# Mutating a nanobody against a PIN family toxin

The target is a putative toxin-antitoxin system toxin component, PIN family, from Candidatus Beckwithbacteria.

Target sequence: MTKRLPRLVLDTNVYISAFLFGGNADKCLDLAREGEINLIISSEILLELAEKLSGKFFWTEKDIVKVIRRIGDLATMVQPKQKLECALAGKADYLVTGDKKHLLVLKSFQGIKIINPAELLAISS

Starting nanobody, numbered sequentially: EVQLVESGGGLVQAGESLRLSCAASGSISSARYVGWYRQPPGKQREGVAAINRLGINVYAESVKGRFAISKANAKNTVYLQMNSLRPEDTAVYYCKVEGPGGDYWGQGTQVTVSS

Backbone model:
Amino acid sequence: MTKRLPRLVLDTNVYISAFLFGGNADKCLDLAREGEINLIISSEILLELAEKLSGKFFWTEKDIVKVIRRIGDLATMVQPKQKLECALAGKADYLVTGDKKHLLVLKSFQGIKIINPAELLAISS
Amino acid sequence: EVQLVESGGGLVQAGESLRLSCAASGSISSARYVGWYRQPPGKQREGVAAINRLGINVYAESVKGRFAISKANAKNTVYLQMNSLRPEDTAVYYCKVEGPGGDYWGQGTQVTVSS
Repeated sequence: MTKRLPRLVLDTNVYISAFLFGGNADKCLDLAREGEINLIISSEILLELAEKLSGKFFWTEKDIVKVIRRIGDLATMVQPKQKLECALAGKADYLVTGDKKHLLVLKSFQGIKIINPAELLAISS
Repeated sequence: EVQLVESGGGLVQAGESLRLSCAASGSISSARYVGWYRQPPGKQREGVAAINRLGINVYAESVKGRFAISKANAKNTVYLQMNSLRPEDTAVYYCKVEGPGGDYWGQGTQVTVSS
């Protein structure tokens, strides 16, 4: 082991994209599955994910529980309720998001780099 | 290393059904995603239906209740049953497989739904 693993927060829409459509979002989760990153999540991100899967995408409770359990196996839980606060509380190196309008334009915030899934894959490969 | 060949497209009238098939040249049992995408005329490619890594069948809102995805691992084939077709379902439909060896796309099959 050389150094501590990068600590990342993914926003809810990255999880949704991963579990609905795969692609770069799911490949970002593979980094956690392969032990290349420490994935940080809060109960608020999990709750938002469950609510969207149920209300917008009409997933069954059984399928939502599968997803929540899988994320729970991959990620470290922290308390704060918002994505930026979650990244700060988890001492994240990166916030991975698709929010071009509000978050990606910041590029960084208090030492946290804000990037999209394609950018994460480019630096991790 | 995996080649995907779609079949079953064609011209149909609104309300009719089609079944698309995607034959893979190799095993798809280890794939973490198998699915169908479509590109309507003049628009970006969009996801239609998939079986995700947890084995959950997922659908775009516009096709849920009308389309059904399935796979037959023994035949290395993915299917898309499309019922109650509408003119807005007109598109080139692509099969995609995501797996340990990489991501693979088929060349597409045209589906045209006339009113």

All structures and binding outcomes here are computed rather than measured.

## Trial 1: L54→Y

Would L54→Y in CDR2 strengthen the binder's grip?

Result: Yes, predicted binding strengthens, and this design becomes the parent for further mutations. Leucine rests against target F19, K66 and V67. Tyrosine keeps these contacts, reaches R70, and adds a hydrogen bond to R33 and a backbone one to K66. A ring with a polar tip seems to suit this partly hydrophobic, partly charged helical surface.

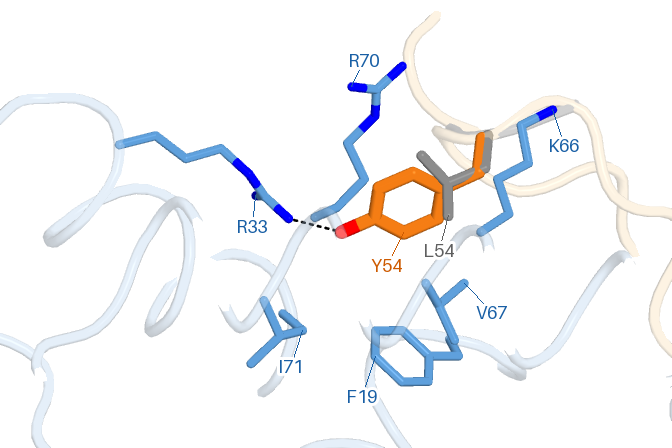
L54→Y, with the old side chain gray, the new one orange, and target residues including F19, R33 and R70 blue. These views use one predicted model apiece and draw its polar contacts as dashes; the discussion ignores those that don't recur across predictions.

## Trial 2: R53→D and K96→T

Do R53→D in CDR2 and K96→T in CDR3 reduce binding?

Result: Yes, predicted binding falls sharply. No reliable complex emerges. In the parent, R53 forms salt bridges with target D26 and D30, while K96 only grazes target G23. Placing an acid beside two acids is the likelier cause, though neither mutation is tested alone.

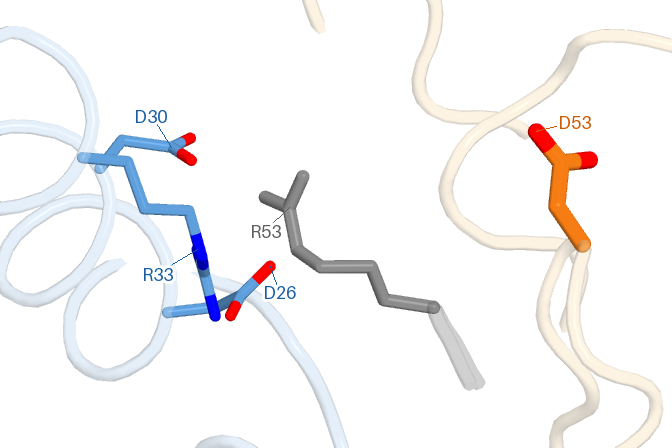
R53→D, overlaid on the parent's pose, with target D26, D30 and R33.

## Trial 3: Y33→L and E98→Q

What is the binding outcome of Y33→L in CDR1 with E98→Q in CDR3?

Result: A predicted improvement, and both mutations carry forward. Leucine gives up tyrosine's hydrogen bonds to the target backbone and touches only F21. Glutamine keeps the bond to target G23's backbone, adds one to F21's, and removes a negative charge near D26.

Elsewhere, binder R32 gains a salt bridge to target D26, while binder Y37 and D103 lose their links to target F21 and K27. Relief of charge repulsion may outweigh the losses, but the mutations' contributions cannot be separated here.

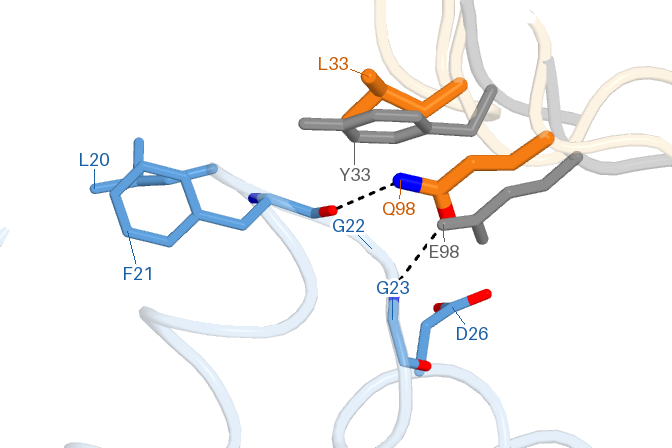
Y33→L and E98→Q with target F21, G23 and D26.

## Trial 4: R32→K

Is R32→K in CDR1 a case of stronger binding, weaker binding or no change?

Result: Weaker predicted binding. Arginine lies along target G22, D26 and K27 and pairs with both D26 and D30. Lysine keeps only the D30 salt bridge. Charge alone seems insufficient, probably because arginine's broad guanidinium group spans two acids more easily.

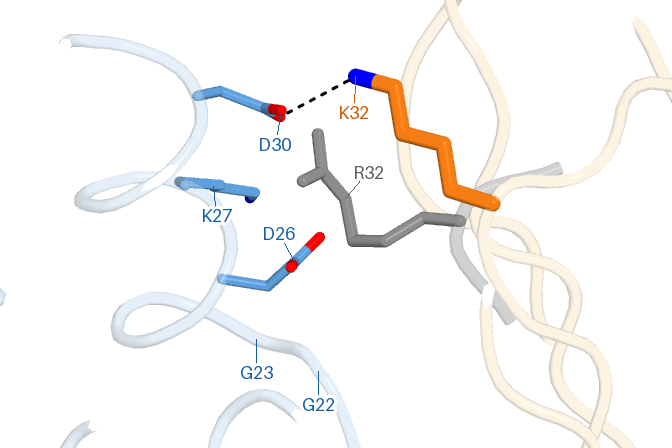
R32→K with target D26, K27 and D30.

## Trial 5: Y54→W and V58→M

Would Y54→W and V58→M, both in CDR2, tighten the grip?

Result: No, the modelled grip weakens. Tryptophan adds packing against target L29 and R33 but loses the hydrogen bond to R33. Methionine keeps target L20 and trades W59 for F19. Either loss could outweigh the added packing.

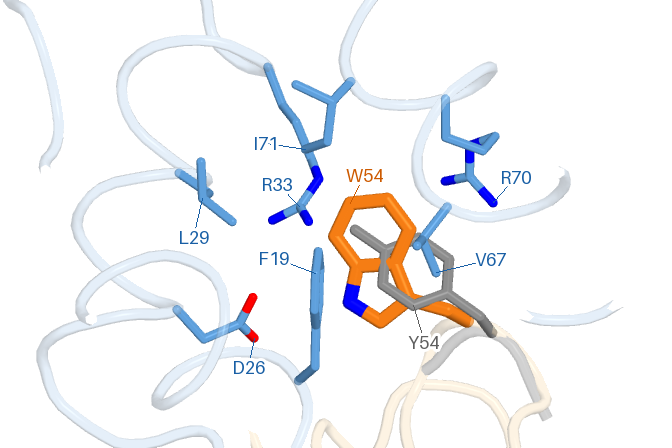
Y54→W with target F19, L29 and R33.

## Trial 6: R32→L and L33→Y

Do R32→L and L33→Y in CDR1 reduce binding?

Result: Yes, predicted binding drops. Leucine at 32 holds no lasting contact, forfeiting arginine's salt bridges to target D26 and D30. The restored tyrosine regains target L20 and G22, apparently without making up the difference. Binder Q98 also loses its bond to target F21.

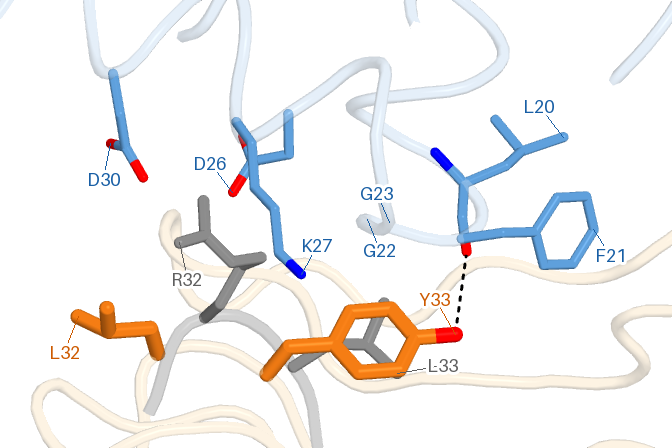
R32→L and L33→Y with target L20, F21, D26 and D30.

## Trial 7: Y54→I and V58→Y

What happens to binding with Y54→I and V58→Y?

Result: A large predicted reduction. The binder cannot be placed confidently, so explanations are tentative. Isoleucine lacks the hydroxyl for bonding to target R33, and tyrosine may be too bulky where valine meets target L20 and W59.

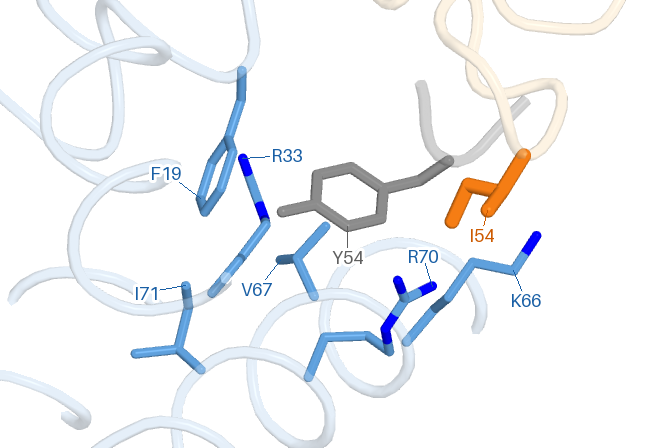
Y54→I, overlaid on the parent's pose, with target F19, R33 and V67.

## Trial 8: Y54→W and I56→K

Do Y54→W and I56→K in CDR2 give a stronger, weaker or unchanged binder?

Result: A far weaker binder, as modelled. Its position on the target is uncertain. The parent's I56 sits against target W59 and D63. Since tryptophan at 54 still allows a defined complex in trial 5, suspicion falls on lysine, whose charge may be costly to bury.

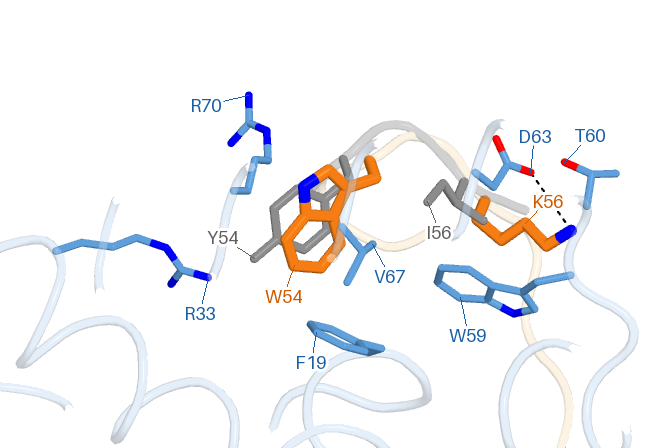
Y54→W and I56K's lysine with target F19, R33, W59 and D63.

## Trial 9: I56→Q

Would I56→Q alone strengthen the grip?

Result: No, the predicted grip is much weaker. Replacing isoleucine with a flexible, polar side chain is enough to leave no dependable complex. This suggests that hydrophobic packing against target W59 matters, even with charged D63 alongside.

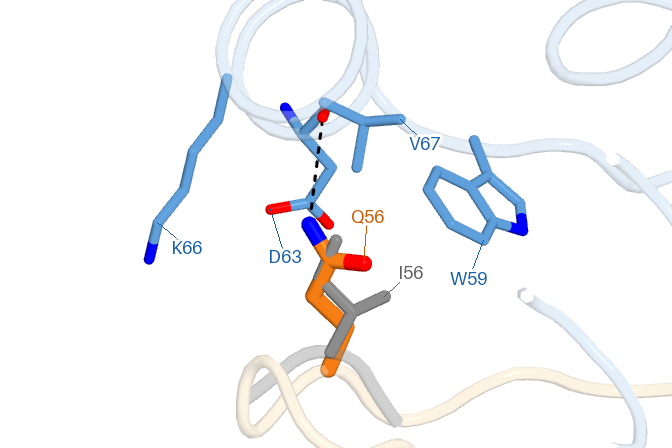
I56→Q with target W59, D63 and K66.

## Trial 10: Y54→Q and V58→Y

Do Y54→Q and V58→Y reduce binding?

Result: Yes, computed binding falls steeply. No convincing arrangement is found. Glutamine removes the ring that lies against target F19, V67 and R70. Tyrosine at 58 is shared with trial 7, so crowding there could contribute to both outcomes.

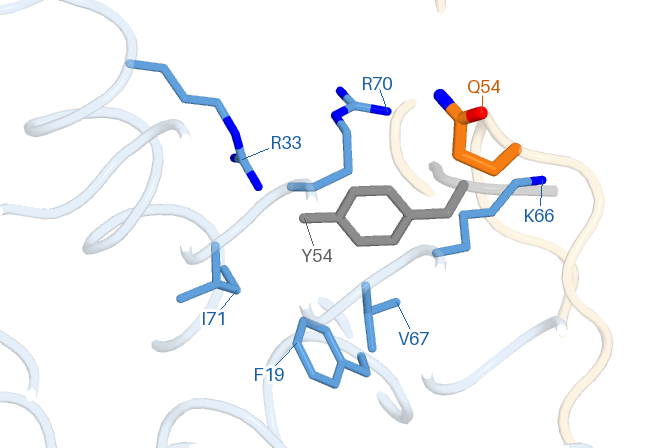
Y54→Q, overlaid on the parent's pose, with target F19, V67 and R70.

## Trial 11: S29→A and V58→I

How does binding respond to S29→A in CDR1 with V58→I in CDR2?

Result: It is predicted to improve, and both mutations join the parent. Neither residue at 29 steadily touches the target, and isoleucine meets target L20 and W59 just as valine does. The contacts do not explain the gain. Isoleucine's extra carbon may fill space better, but alanine could also act indirectly.

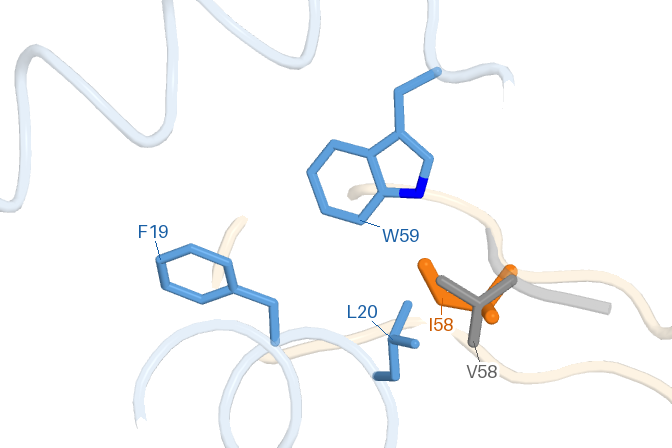
V58→I with target F19, L20 and W59.

## Trial 12: I58→F

Where does I58→F belong: stronger binder, weaker binder or no change?

Result: A much weaker predicted binder. Phenylalanine keeps target L20 and W59 and adds F19, so lost contacts are not the explanation. Its rigid ring may fit less comfortably than a compact, branched side chain.

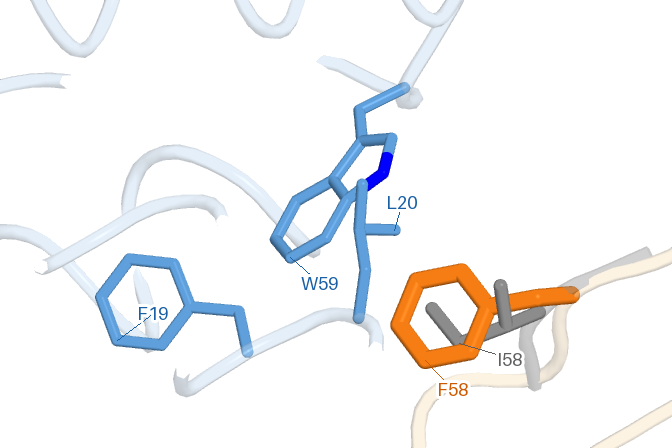
I58→F with target F19, L20 and W59.

## Trial 13: R32→W and R53→Q

Would R32→W and R53→Q strengthen the binder's hold?

Result: No, the modelled hold weakens greatly. No trustworthy pose remains. Both arginines pair with target D26 and D30 in the parent, and neutral replacements cannot form those salt bridges, which probably accounts for the loss.

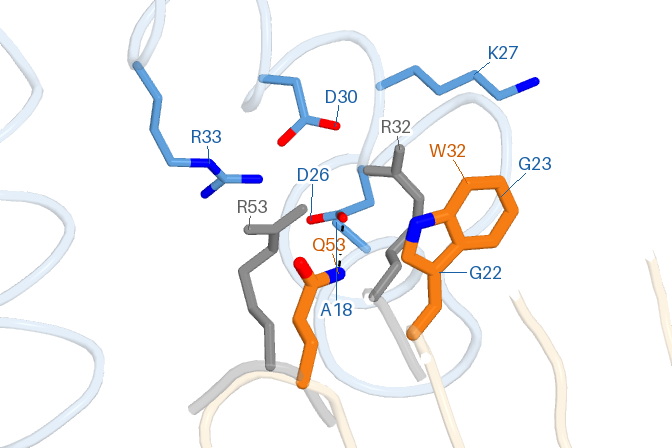
R32→W and R53→Q with target D26, D30 and R33.

## Trial 14: R32→W

Does R32→W alone reduce binding?

Result: Yes, predicted binding drops severely. Even with binder R53 intact, the complex is uncertain. One arginine appears insufficient for target D26 and D30, although tryptophan's bulk may also interfere.

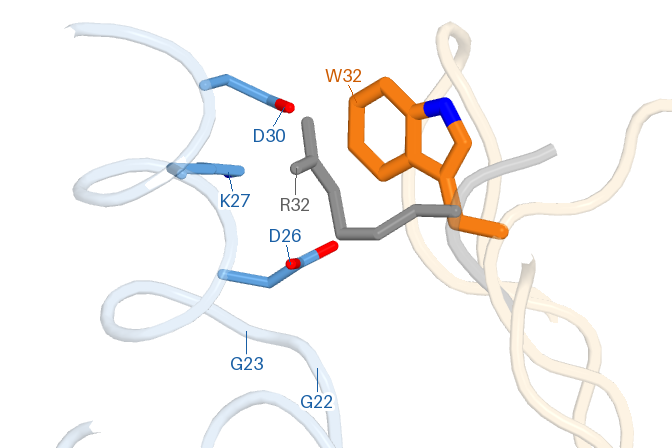
R32→W with target G22, D26 and D30.

## Trial 15: R32→S

What is the binding outcome of R32→S?

Result: A large predicted reduction. Serine merely brushes target D26, both salt bridges from this position vanish, and binder Q98 loses its bond to target F21. With small and large replacements both faring badly, arginine's reach and charge look like the missing features.

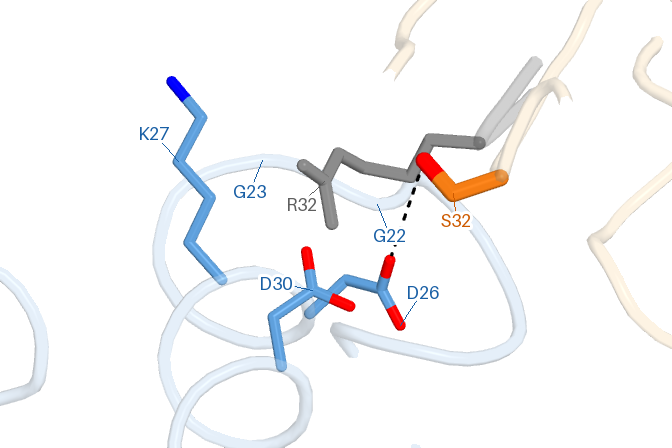
R32→S with target D26, K27 and D30.

## Trial 16: R53→S and I56→E

Do R53→S and I56→E make the binder stronger, weaker or no different?

Result: Far weaker in the prediction. The binder has no clear placement. Serine cannot replace arginine's salt bridges to target D26 and D30, while glutamate brings a negative charge to where isoleucine meets target W59, D63 and K66. Either change could be responsible.

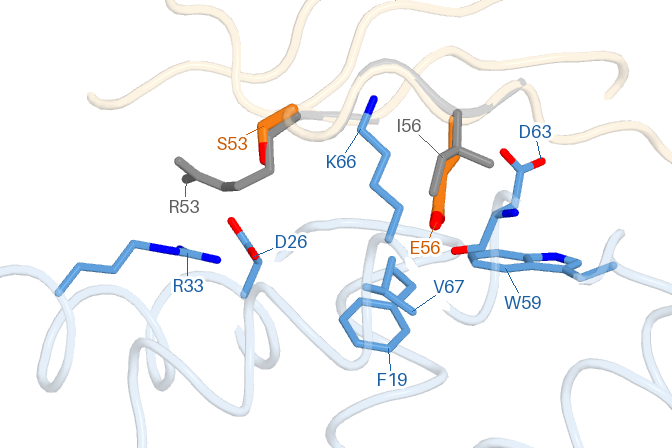
R53→S and I56→E, overlaid on the parent's pose, with target D26, W59 and D63.

## Trial 17: Y54→Q and Q98→F

Would Y54→Q and Q98→F improve the grip?

Result: No, the expected grip is far weaker. The complex cannot be modelled confidently. Position 54 loses its aromatic ring, and phenylalanine at 98 has no amide to offer the backbone of target F21 and G23. Both plausibly cost binding.

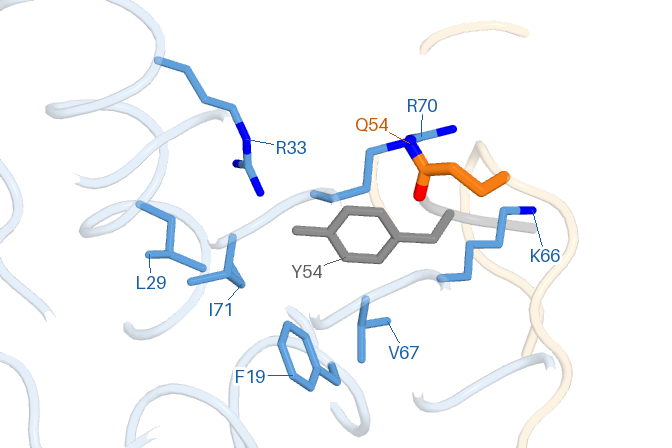
Y54→Q, overlaid on the parent's pose, with target F19, R33 and R70.

## Trial 18: Q98→E

Does Q98→E reduce binding?

Result: Yes, predicted binding falls greatly. No reliable pose is found. Glutamine bonds to the backbone of target F21 and G23, whereas glutamate lacks its side-chain hydrogen bond donor and returns a negative charge near target D26. The earliest designs form a modelled complex with E98 alongside binder Y33, so the penalty may depend on context.

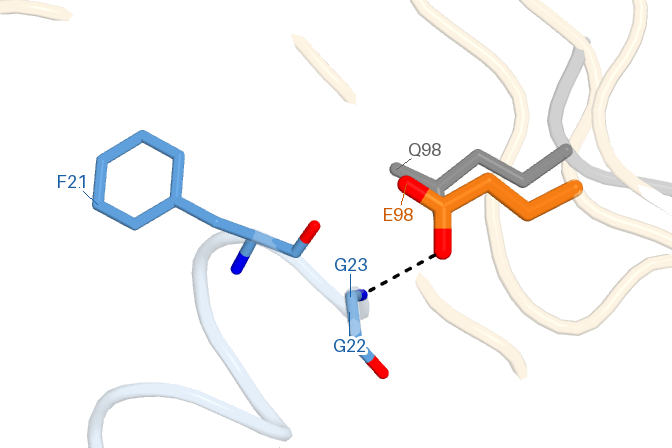
Q98→E with target F21, G22 and G23.

## The final design

The best design comes from trial 11 and carries S29→A, Y33→L, L54→Y, V58→I and E98→Q. Its interface is confidently modelled, and its predicted binding is far better than the starting nanobody's.

Final sequence: EVQLVESGGGLVQAGESLRLSCAASGSIASARLVGWYRQPPGKQREGVAAINRYGINIYAESVKGRFAISKANAKNTVYLQMNSLRPEDTAVYYCKVQGPGGDYWGQGTQVTVSS

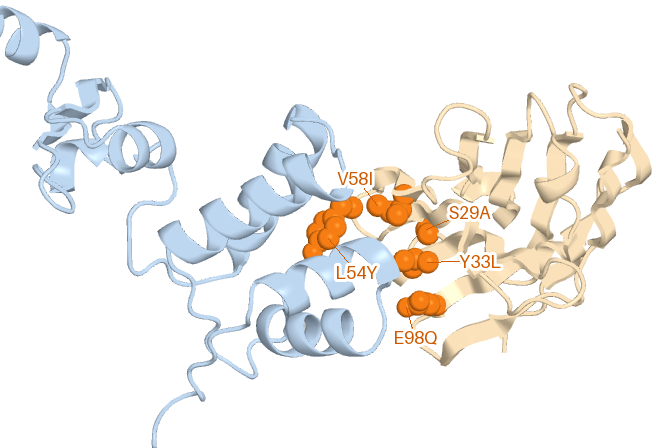
The final complex, with the target pale blue, the binder pale orange and the mutated side chains as orange spheres.

## What this target wants

The predictions favor arginines at binder positions 32 and 53, facing target D26 and D30. The evidence is firmest at 32, where even lysine falls short. At 54 they favor tyrosine, which packs against target F19, V67 and R70 while bonding to R33.

Isoleucines at 56 and 58 suit the surface around target W59 and L20. Neutral glutamine at 98, accompanied by leucine at 33, suits the target's F21 to G23 stretch. Binder N52 bonds to target F19's backbone but remains untested.

The predictions argue against removing either arginine, putting polar or charged residues at 56, placing aromatic rings at 58, or restoring the acid at 98.